# A helical minibinder for a Rhizobiaceae KTSC domain-containing protein

The binder covers one face of a β-sheet, along with the adjoining loops, on a KTSC domain-containing protein from Rhizobiaceae. This surface mixes hydrophobic side chains with threonines. All structures and binding effects here are computed and would need experiments to confirm them.

Target sequence: MDYEDGMTVFYDPVSKTVIVVFRGKTTILKGPYESARSGVAAGEDLCVKLGWRSNDRDTTKQLM

Starting binder, 90 residues: SSELRELLKKIIEEFRKAAESGDEAKFSLAYIKDIQKLYDYLEEREYENGYDFLKKFLELFIKYIKAGSKESYLKFVDEVEELFNEFLNQ

Modelled complex:
């Protein structure tokens, strides 16, 4: 699954937090996330909620 | 060591450039890139205080990204430079 330009999901294993950079905004998910897989999944889910549509070629929609 | 000192100096320069842009995403991406470099360096060399240092680094980032201004990003750089100097003098 390809991230869009300006999208980053980073898991910090020391603090078990996730830093999400998406469309010019930074969100910190404090967790703790006990694995990188769970942390990255949470960050990606956030991006989906904020409008990331990796499988959608038409962008006209979920704001309705 | 002089190697660590040079790494930290380059990191500060990168942070200052990102902070001066006033762009939150550039600032956050600089942090992510630099924390990964530090983590790799400190782990490879088994620095005993490395995790404590990295936790303090994150705490500063959270504080200043929350404030959300160019001025806060520049203040982050100043405080990180102090943190780096404290770490180097251990």
């Amino acid at each position: 699954m390809d991230y869009e330009d300006g999208m980053t999901v980073f898991y910090d294993p020391v603090s078990k937090t996730v830093i999400v950079v998406f469309r010019g905004k930074t969100t910190i998910l404090k967790g703790p996330y006990e694995s990188a897989r769970s942390g990255v999944a949470a960050g990606e889910d956030l991006c989906v909620k904020l409008g990331w549509r990796s499988n959608d070629r038409d962008t006209t929609k979920q704001l309705m | 060591s002089s190697e660590l000192r040079e790494l930290l100096k380059k990191i500060i320069e990168e942070f200052r450039k990102a902070a001066e842009s006033g762009d939150e995403a550039k600032f956050s991406l600089a942090y992510i890139k630099d924390i990964q470099k530090l983590y790799d360096y400190l782990e490879e060399r088994e620095y005993e205080n490395g995790y404590d240092f990295l936790k303090k680094f994150l705490e500063l980032f959270i504080k200043y990204i929350k404030a959300g201004s160019k001025e806060s990003y520049l203040k982050f750089v100043d405080e990180v430079e102090e943190l780096f100097n404290e770490f180097l003098n251990q």

The binder meets the target through helices 2 and 3. Each step modifies the reference, the best design so far, and is compared with it.

## Leu29→Val/Gln36→Trp

On helix 2, Leu29 rests on target Thr8 and Val21, and Gln36 on target Phe10. The predicted call: binding is sharply down, with no reliable placement on the target. Shorter valine may lose reach, or tryptophan may crowd the sheet.

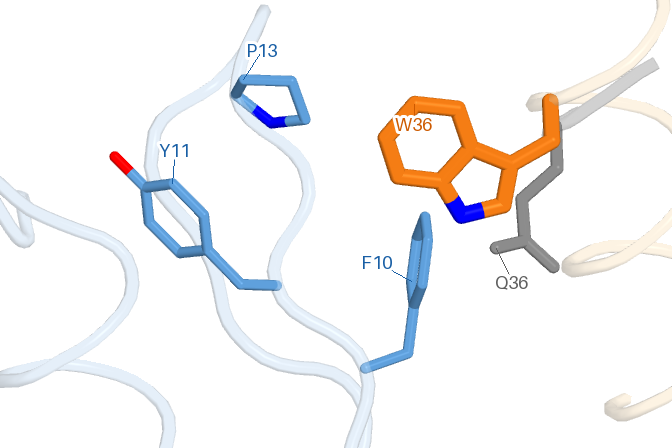
Gln36→Trp near target Phe10, Tyr11 and Pro13, with the old side chain gray, the new one orange and target residues blue. Dashes in these pictures mark polar contacts in a single prediction; the text counts only contacts that most of the models share.

## Leu29→Ile/Ile32→Leu

Leu29 covers target Thr8 and Val21, while Ile32, a turn along, covers target Phe10 and Ile19. With both changes, the binder is predicted to hold far more loosely, and its position becomes uncertain. These swaps preserve size and hydrophobicity, so branching may matter at one or both sites.

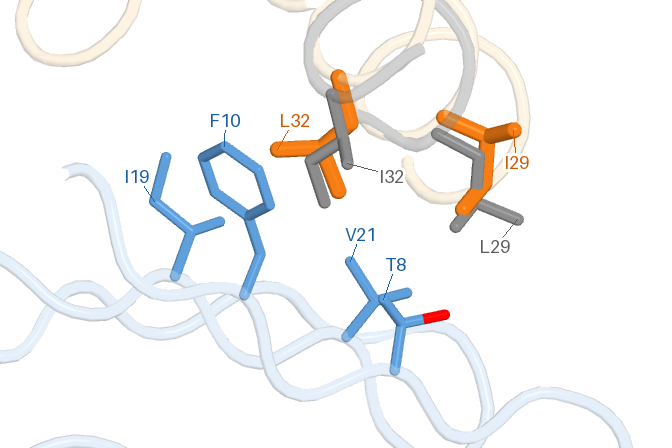
Leu29→Ile/Ile32→Leu beside target Thr8, Phe10, Ile19 and Val21.

## Ser28→Ala/Glu48→Pro/Ser69→Thr

Ser28 on helix 2 hydrogen-bonds to target Thr26, whereas Glu48 and Ser69 lie in binder loops without steady target contact. In the model, binding drops steeply and no dependable complex emerges. Alanine lacks the bonding hydroxyl, but the loop changes could also disturb the fold.

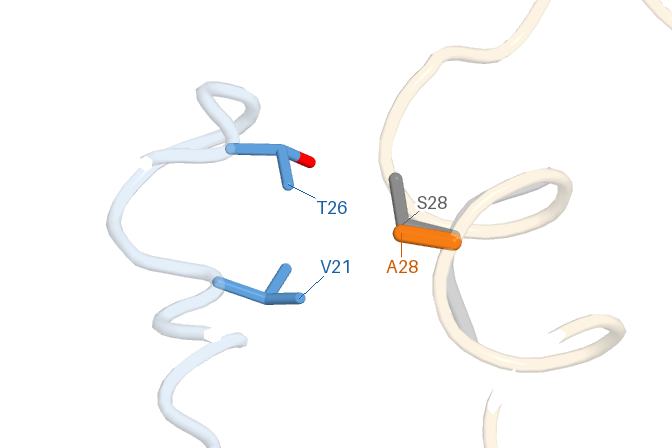
Ser28→Ala beside target Val21 and Thr26.

## Glu24→Phe/Leu29→Ala/Leu54→Val

Glu24 on helix 2 lies against target Lys25 and hydrogen-bonds to Thr26, including its backbone. Leu29 meets target Thr8 and Val21, and Leu54 on helix 3 grazes target Val14. As a result of these changes, much predicted affinity is lost, along with any clear docking arrangement. Phenylalanine cannot replace glutamate's hydrogen bonds, which is one plausible cause.

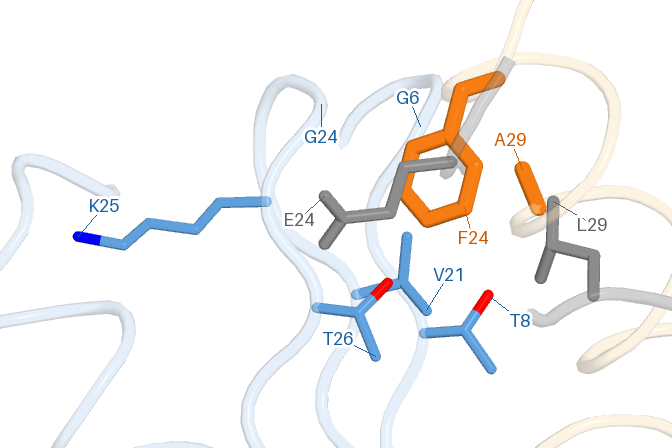
Glu24→Phe/Leu29→Ala near target Thr8, Val21, Lys25 and Thr26.

## Ser28→Gln/Ile32→Val/Ile62→Leu

Ser28 bonds to target Thr26, Ile32 sits on target Phe10 and Ile19, and Ile62 on helix 3 touches target Ile28. Predicted binding heads strongly downward, leaving the binder's placement unresolved. Glutamine may be too long for the serine's site, and valine may underfill the hydrophobic center.

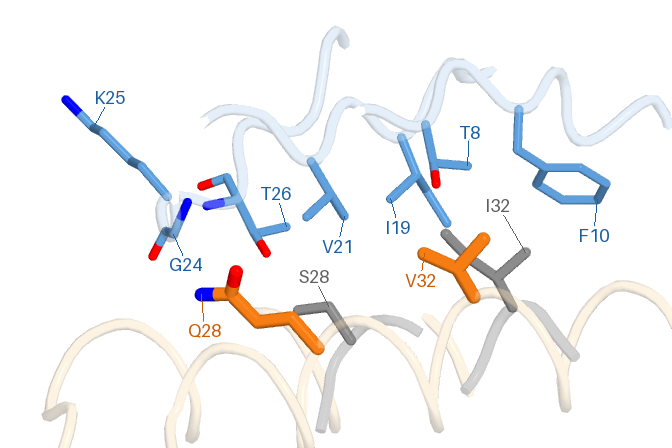
Ser28→Gln/Ile32→Val near target Phe10, Ile19, Val21 and Thr26.

## Glu24→Ala/Leu29→Ala/Ile65→Tyr

Glu24 and helix 3's Ile65 both contact target Thr26, while Leu29 contacts target Thr8 and Val21. The thing to know about this set is that it greatly weakens the predicted interaction. No trustworthy complex forms, perhaps because the alanines remove hydrogen bonds and packing while tyrosine adds bulk.

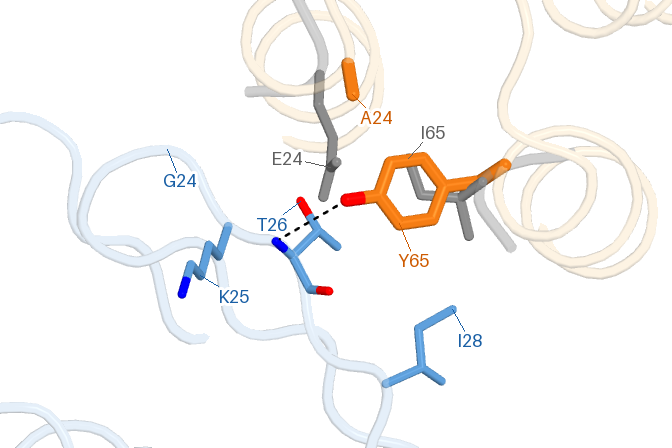
Glu24→Ala/Ile65→Tyr near target Gly24, Lys25, Thr26 and Ile28.

## Gln36→Val/Tyr39→Trp/Ile65→Leu

Gln36 touches target Phe10, Tyr39 on helix 2 touches target Val14, and Ile65 touches target Thr26. The computed call: binding is down. All three replacements keep those partners, and Leu65 also reaches target Ile28. However, binder Lys55 loses target Val14 and binder Phe61 loses target Ile19, suggesting that helix 3 sits less snugly.

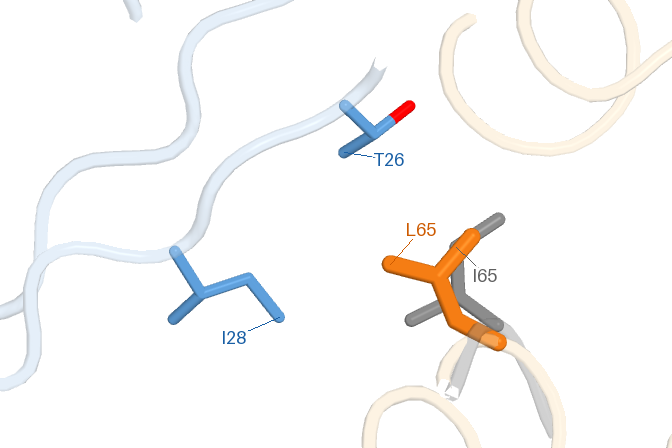
Ile65→Leu beside target Thr26 and Ile28.

## Glu24→Phe/Ser28→Lys/Ile65→Leu

All three original residues contact target Thr26, with Glu24 and Ser28 supplying hydrogen bonds. This variant is expected to bind much more loosely and has no convincing bound position. Replacing both hydrogen-bond partners with larger side chains probably spoils the fit along this strand.

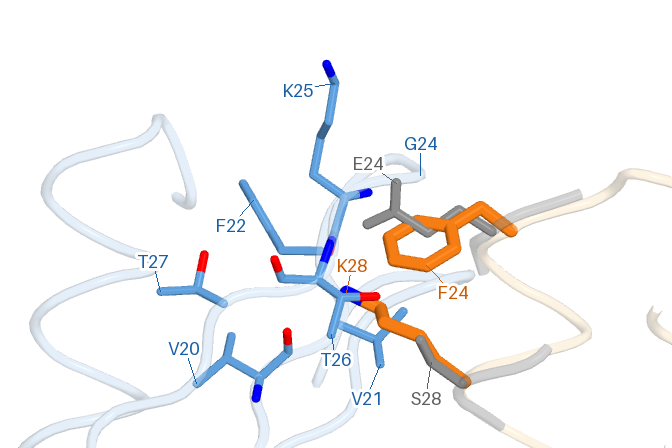
Glu24→Phe/Ser28→Lys, laid onto the earlier design's pose, near target Gly24, Lys25 and Thr26.

## Tyr39→Trp/Tyr51→Gly

Tyr39 and helix 3's Tyr51 both lean on Val14 in a target loop. Binding holds about steady, per the model, and the reference stays. Trp39 keeps the contact, Gly51 only brushes it, and binder Leu54 now packs against Val14. Neighbors may be compensating for the missing ring.

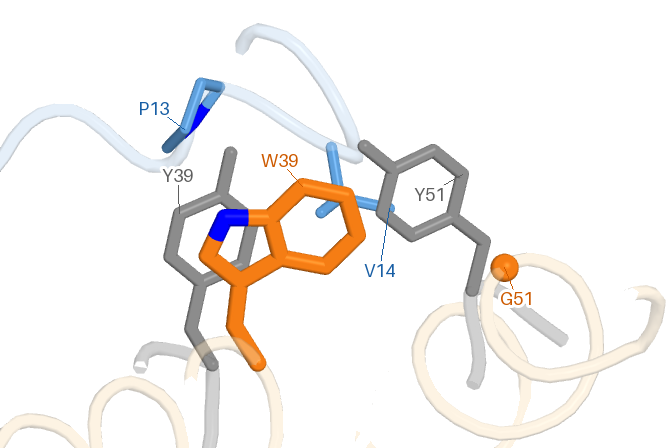
Tyr39→Trp/Tyr51→Gly beside target Pro13 and Val14.

## Leu29→Val/Ile65→Arg

Leu29 lies over target Thr8 and Val21, and Ile65 over target Thr26. These changes cost a great deal of predicted affinity, and the binder finds no well-defined seat. Valine may fit poorly, or arginine's charge may be unwelcome on a strand that carries target Lys25.

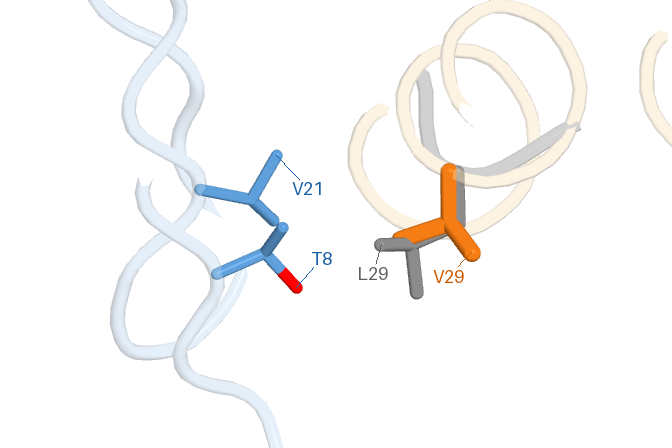
Leu29→Val beside target Thr8 and Val21.

## Ile32→Met/Ser69→Thr

Ile32 contacts target Phe10 and Ile19, while Ser69 has no steady partner on the target. The direction of modelled binding is steeply downward, without a credible complex. Flexible methionine may fill the site less well than isoleucine, although Ser69→Thr also appeared in an earlier large loss and could contribute.

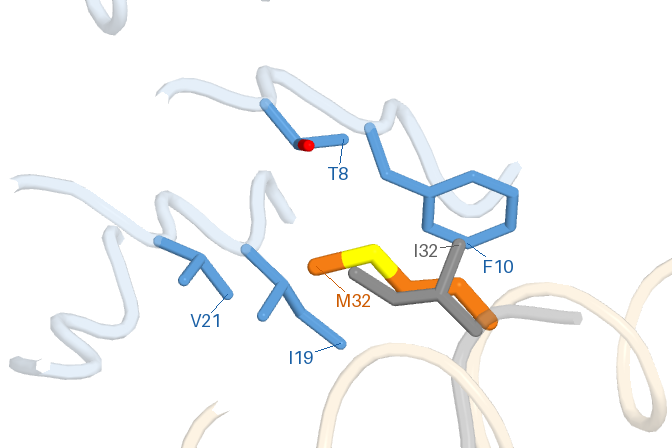
Ile32→Met among target Thr8, Phe10, Ile19 and Val21.

## Ser21→Thr/Lys55→Leu

Ser21 on helix 1 makes no lasting target contact, and Lys55 on helix 3 rests against target Val14. The pair strengthens the predicted interaction and becomes the reference. Leu55 keeps Val14 and adds target Ser15, while Thr21 stays off the interface. Leucine plausibly suits the exposed valine better than charged lysine, though the changes are not tested separately.

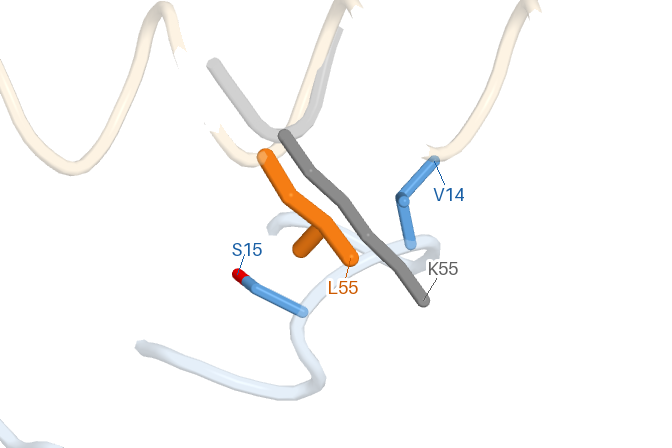
Lys55→Leu beside target Val14 and Ser15.

## Ala25→Gln/Tyr51→Phe/Lys66→Arg

Ala25 on helix 2 sits against target Gly24, Tyr51 touches target Val14, and Lys66 on helix 3 has no steady contact. The call from the model: binding is far down. Gln25 reaches target Val21 and hydrogen-bonds to the Gly24 backbone, and Phe51 keeps Val14. Arg66 comes close to target Lys30, so charge repulsion, or crowding by glutamine, may outweigh the new bond.

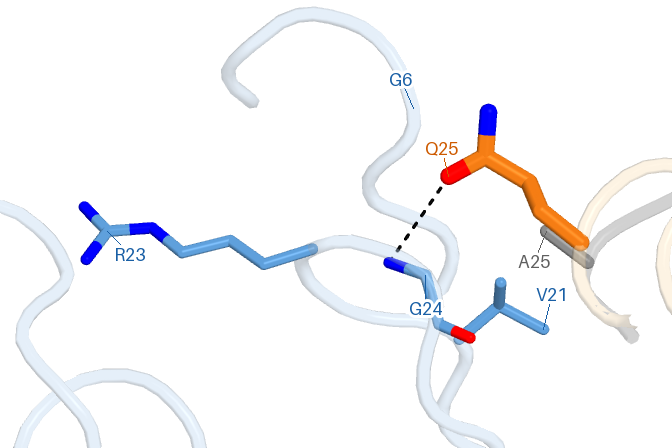
Ala25→Gln near target Val21, Arg23 and Gly24.

## Leu8→Met/Ile12→Val/Ser28→Ala

Leu8 and Ile12 on helix 1 lie off the interface, while Ser28 hydrogen-bonds to target Thr26. With these changes in place, the binder is predicted to hold more loosely. Ala28 still touches Thr26 but cannot bond to it, and Met8 and Val12 gain no contacts. The missing hydroxyl is a likely cause, though altered packing within the binder is also possible.

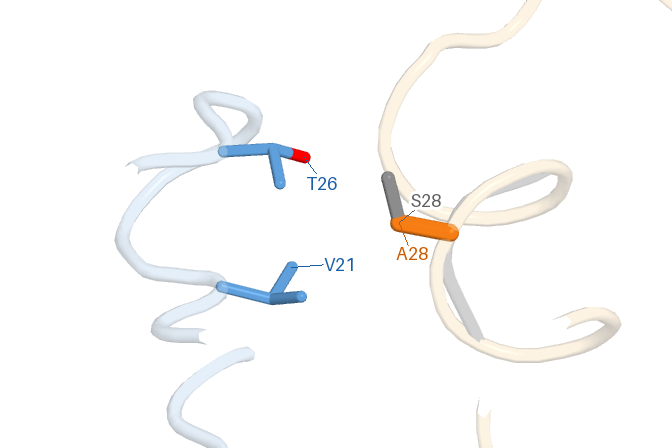
Ser28→Ala next to target Val21 and Thr26.

## Glu3→Ala/Asp34→Glu/Leu58→His

Glu3 on helix 1 and Asp34 on helix 2 lack steady target contacts, and Leu58 on helix 3 only skims target Asp12, Ser15 and Thr17. Binding rises, per the model, making this the reference. His58 settles against Ser15 and Thr17, while Ala3 and Glu34 stay clear. A polar ring probably suits these hydroxyl-bearing residues better than leucine, but its contribution is not isolated.

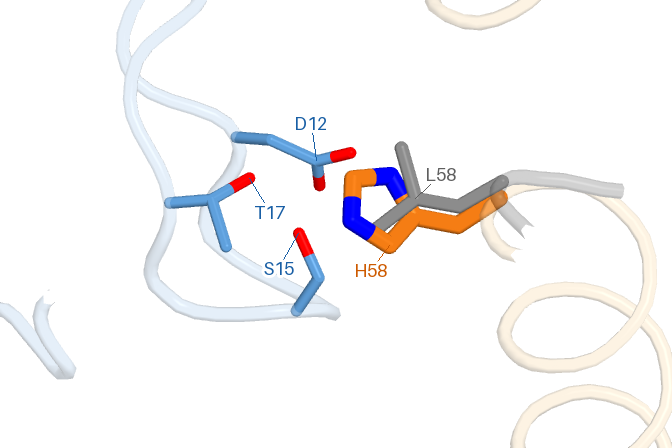
Leu58→His beside target Asp12, Ser15 and Thr17.

## Phe15→Leu/Leu29→Asn/Phe53→Leu

Phe15 on helix 1 and Phe53 on helix 3 make no steady target contact, while Leu29 touches target Thr8 and Val21. Predicted affinity is gained, and all three changes carry forward. Asn29 keeps Val21 and hydrogen-bonds to Thr8, and binder Phe61 adds contact with target Thr26. Asparagine has roughly leucine's shape plus a polar tip, a combination that valine, isoleucine and alanine lack. The two new leucines remain off the interface but may help by repacking the binder.

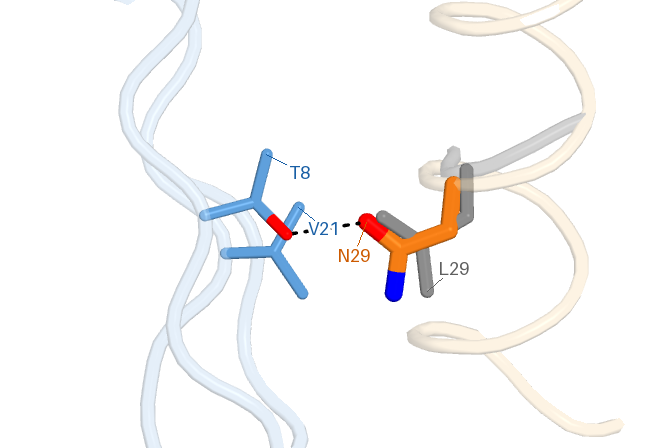
Leu29→Asn beside target Thr8 and Val21.

## The resulting design

The best design combines Ser21→Thr/Lys55→Leu, Glu3→Ala/Asp34→Glu/Leu58→His and Phe15→Leu/Leu29→Asn/Phe53→Leu. It is predicted to bind far better than the start, with a confidently modelled interface in which His58 also hydrogen-bonds to target Thr17.

Final sequence: SSALRELLKKIIEELRKAAETGDEAKFSNAYIKEIQKLYDYLEEREYENGYDLLLKFHELFIKYIKAGSKESYLKFVDEVEELFNEFLNQ

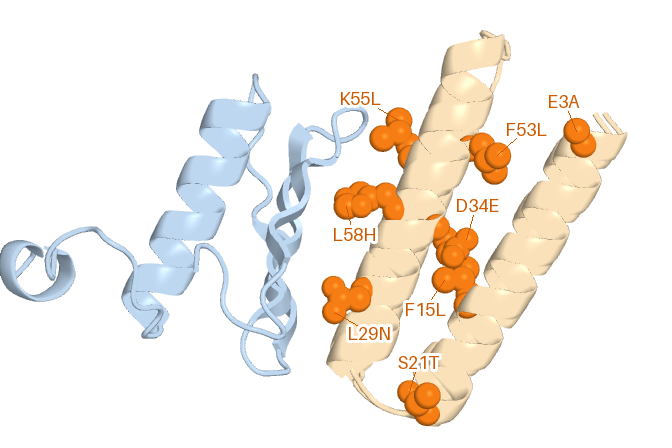
The final complex, with the target pale blue, the binder pale orange and side chains that differ from the start as orange spheres.

## What the target wants

The predictions favor a hydrophobic center with polar partners for the surrounding threonines. Binder Tyr31, Ile32, Ile35, Phe61 and Ile62 cover target Phe10, Ile19 and Ile28. Target Thr26 takes hydrogen bonds from Glu24 and Ser28, with Ile65 alongside, while Thr8 pairs with Asn29 and Thr17 with His58. Target Val14 suits nonpolar packing from Tyr39, Tyr51, Leu54 and Leu55, with some tolerance at binder positions 39 and 51.

Because changes come in groups, the cautions are inferences. The predictions disfavor removing the hydrogen bonds at binder positions 24 and 28, enlarging Ala25, placing alanine or β-branched residues at 29, and replacing Ile32 or Ile65, even conservatively. They also suggest keeping positive charge away from target Lys30.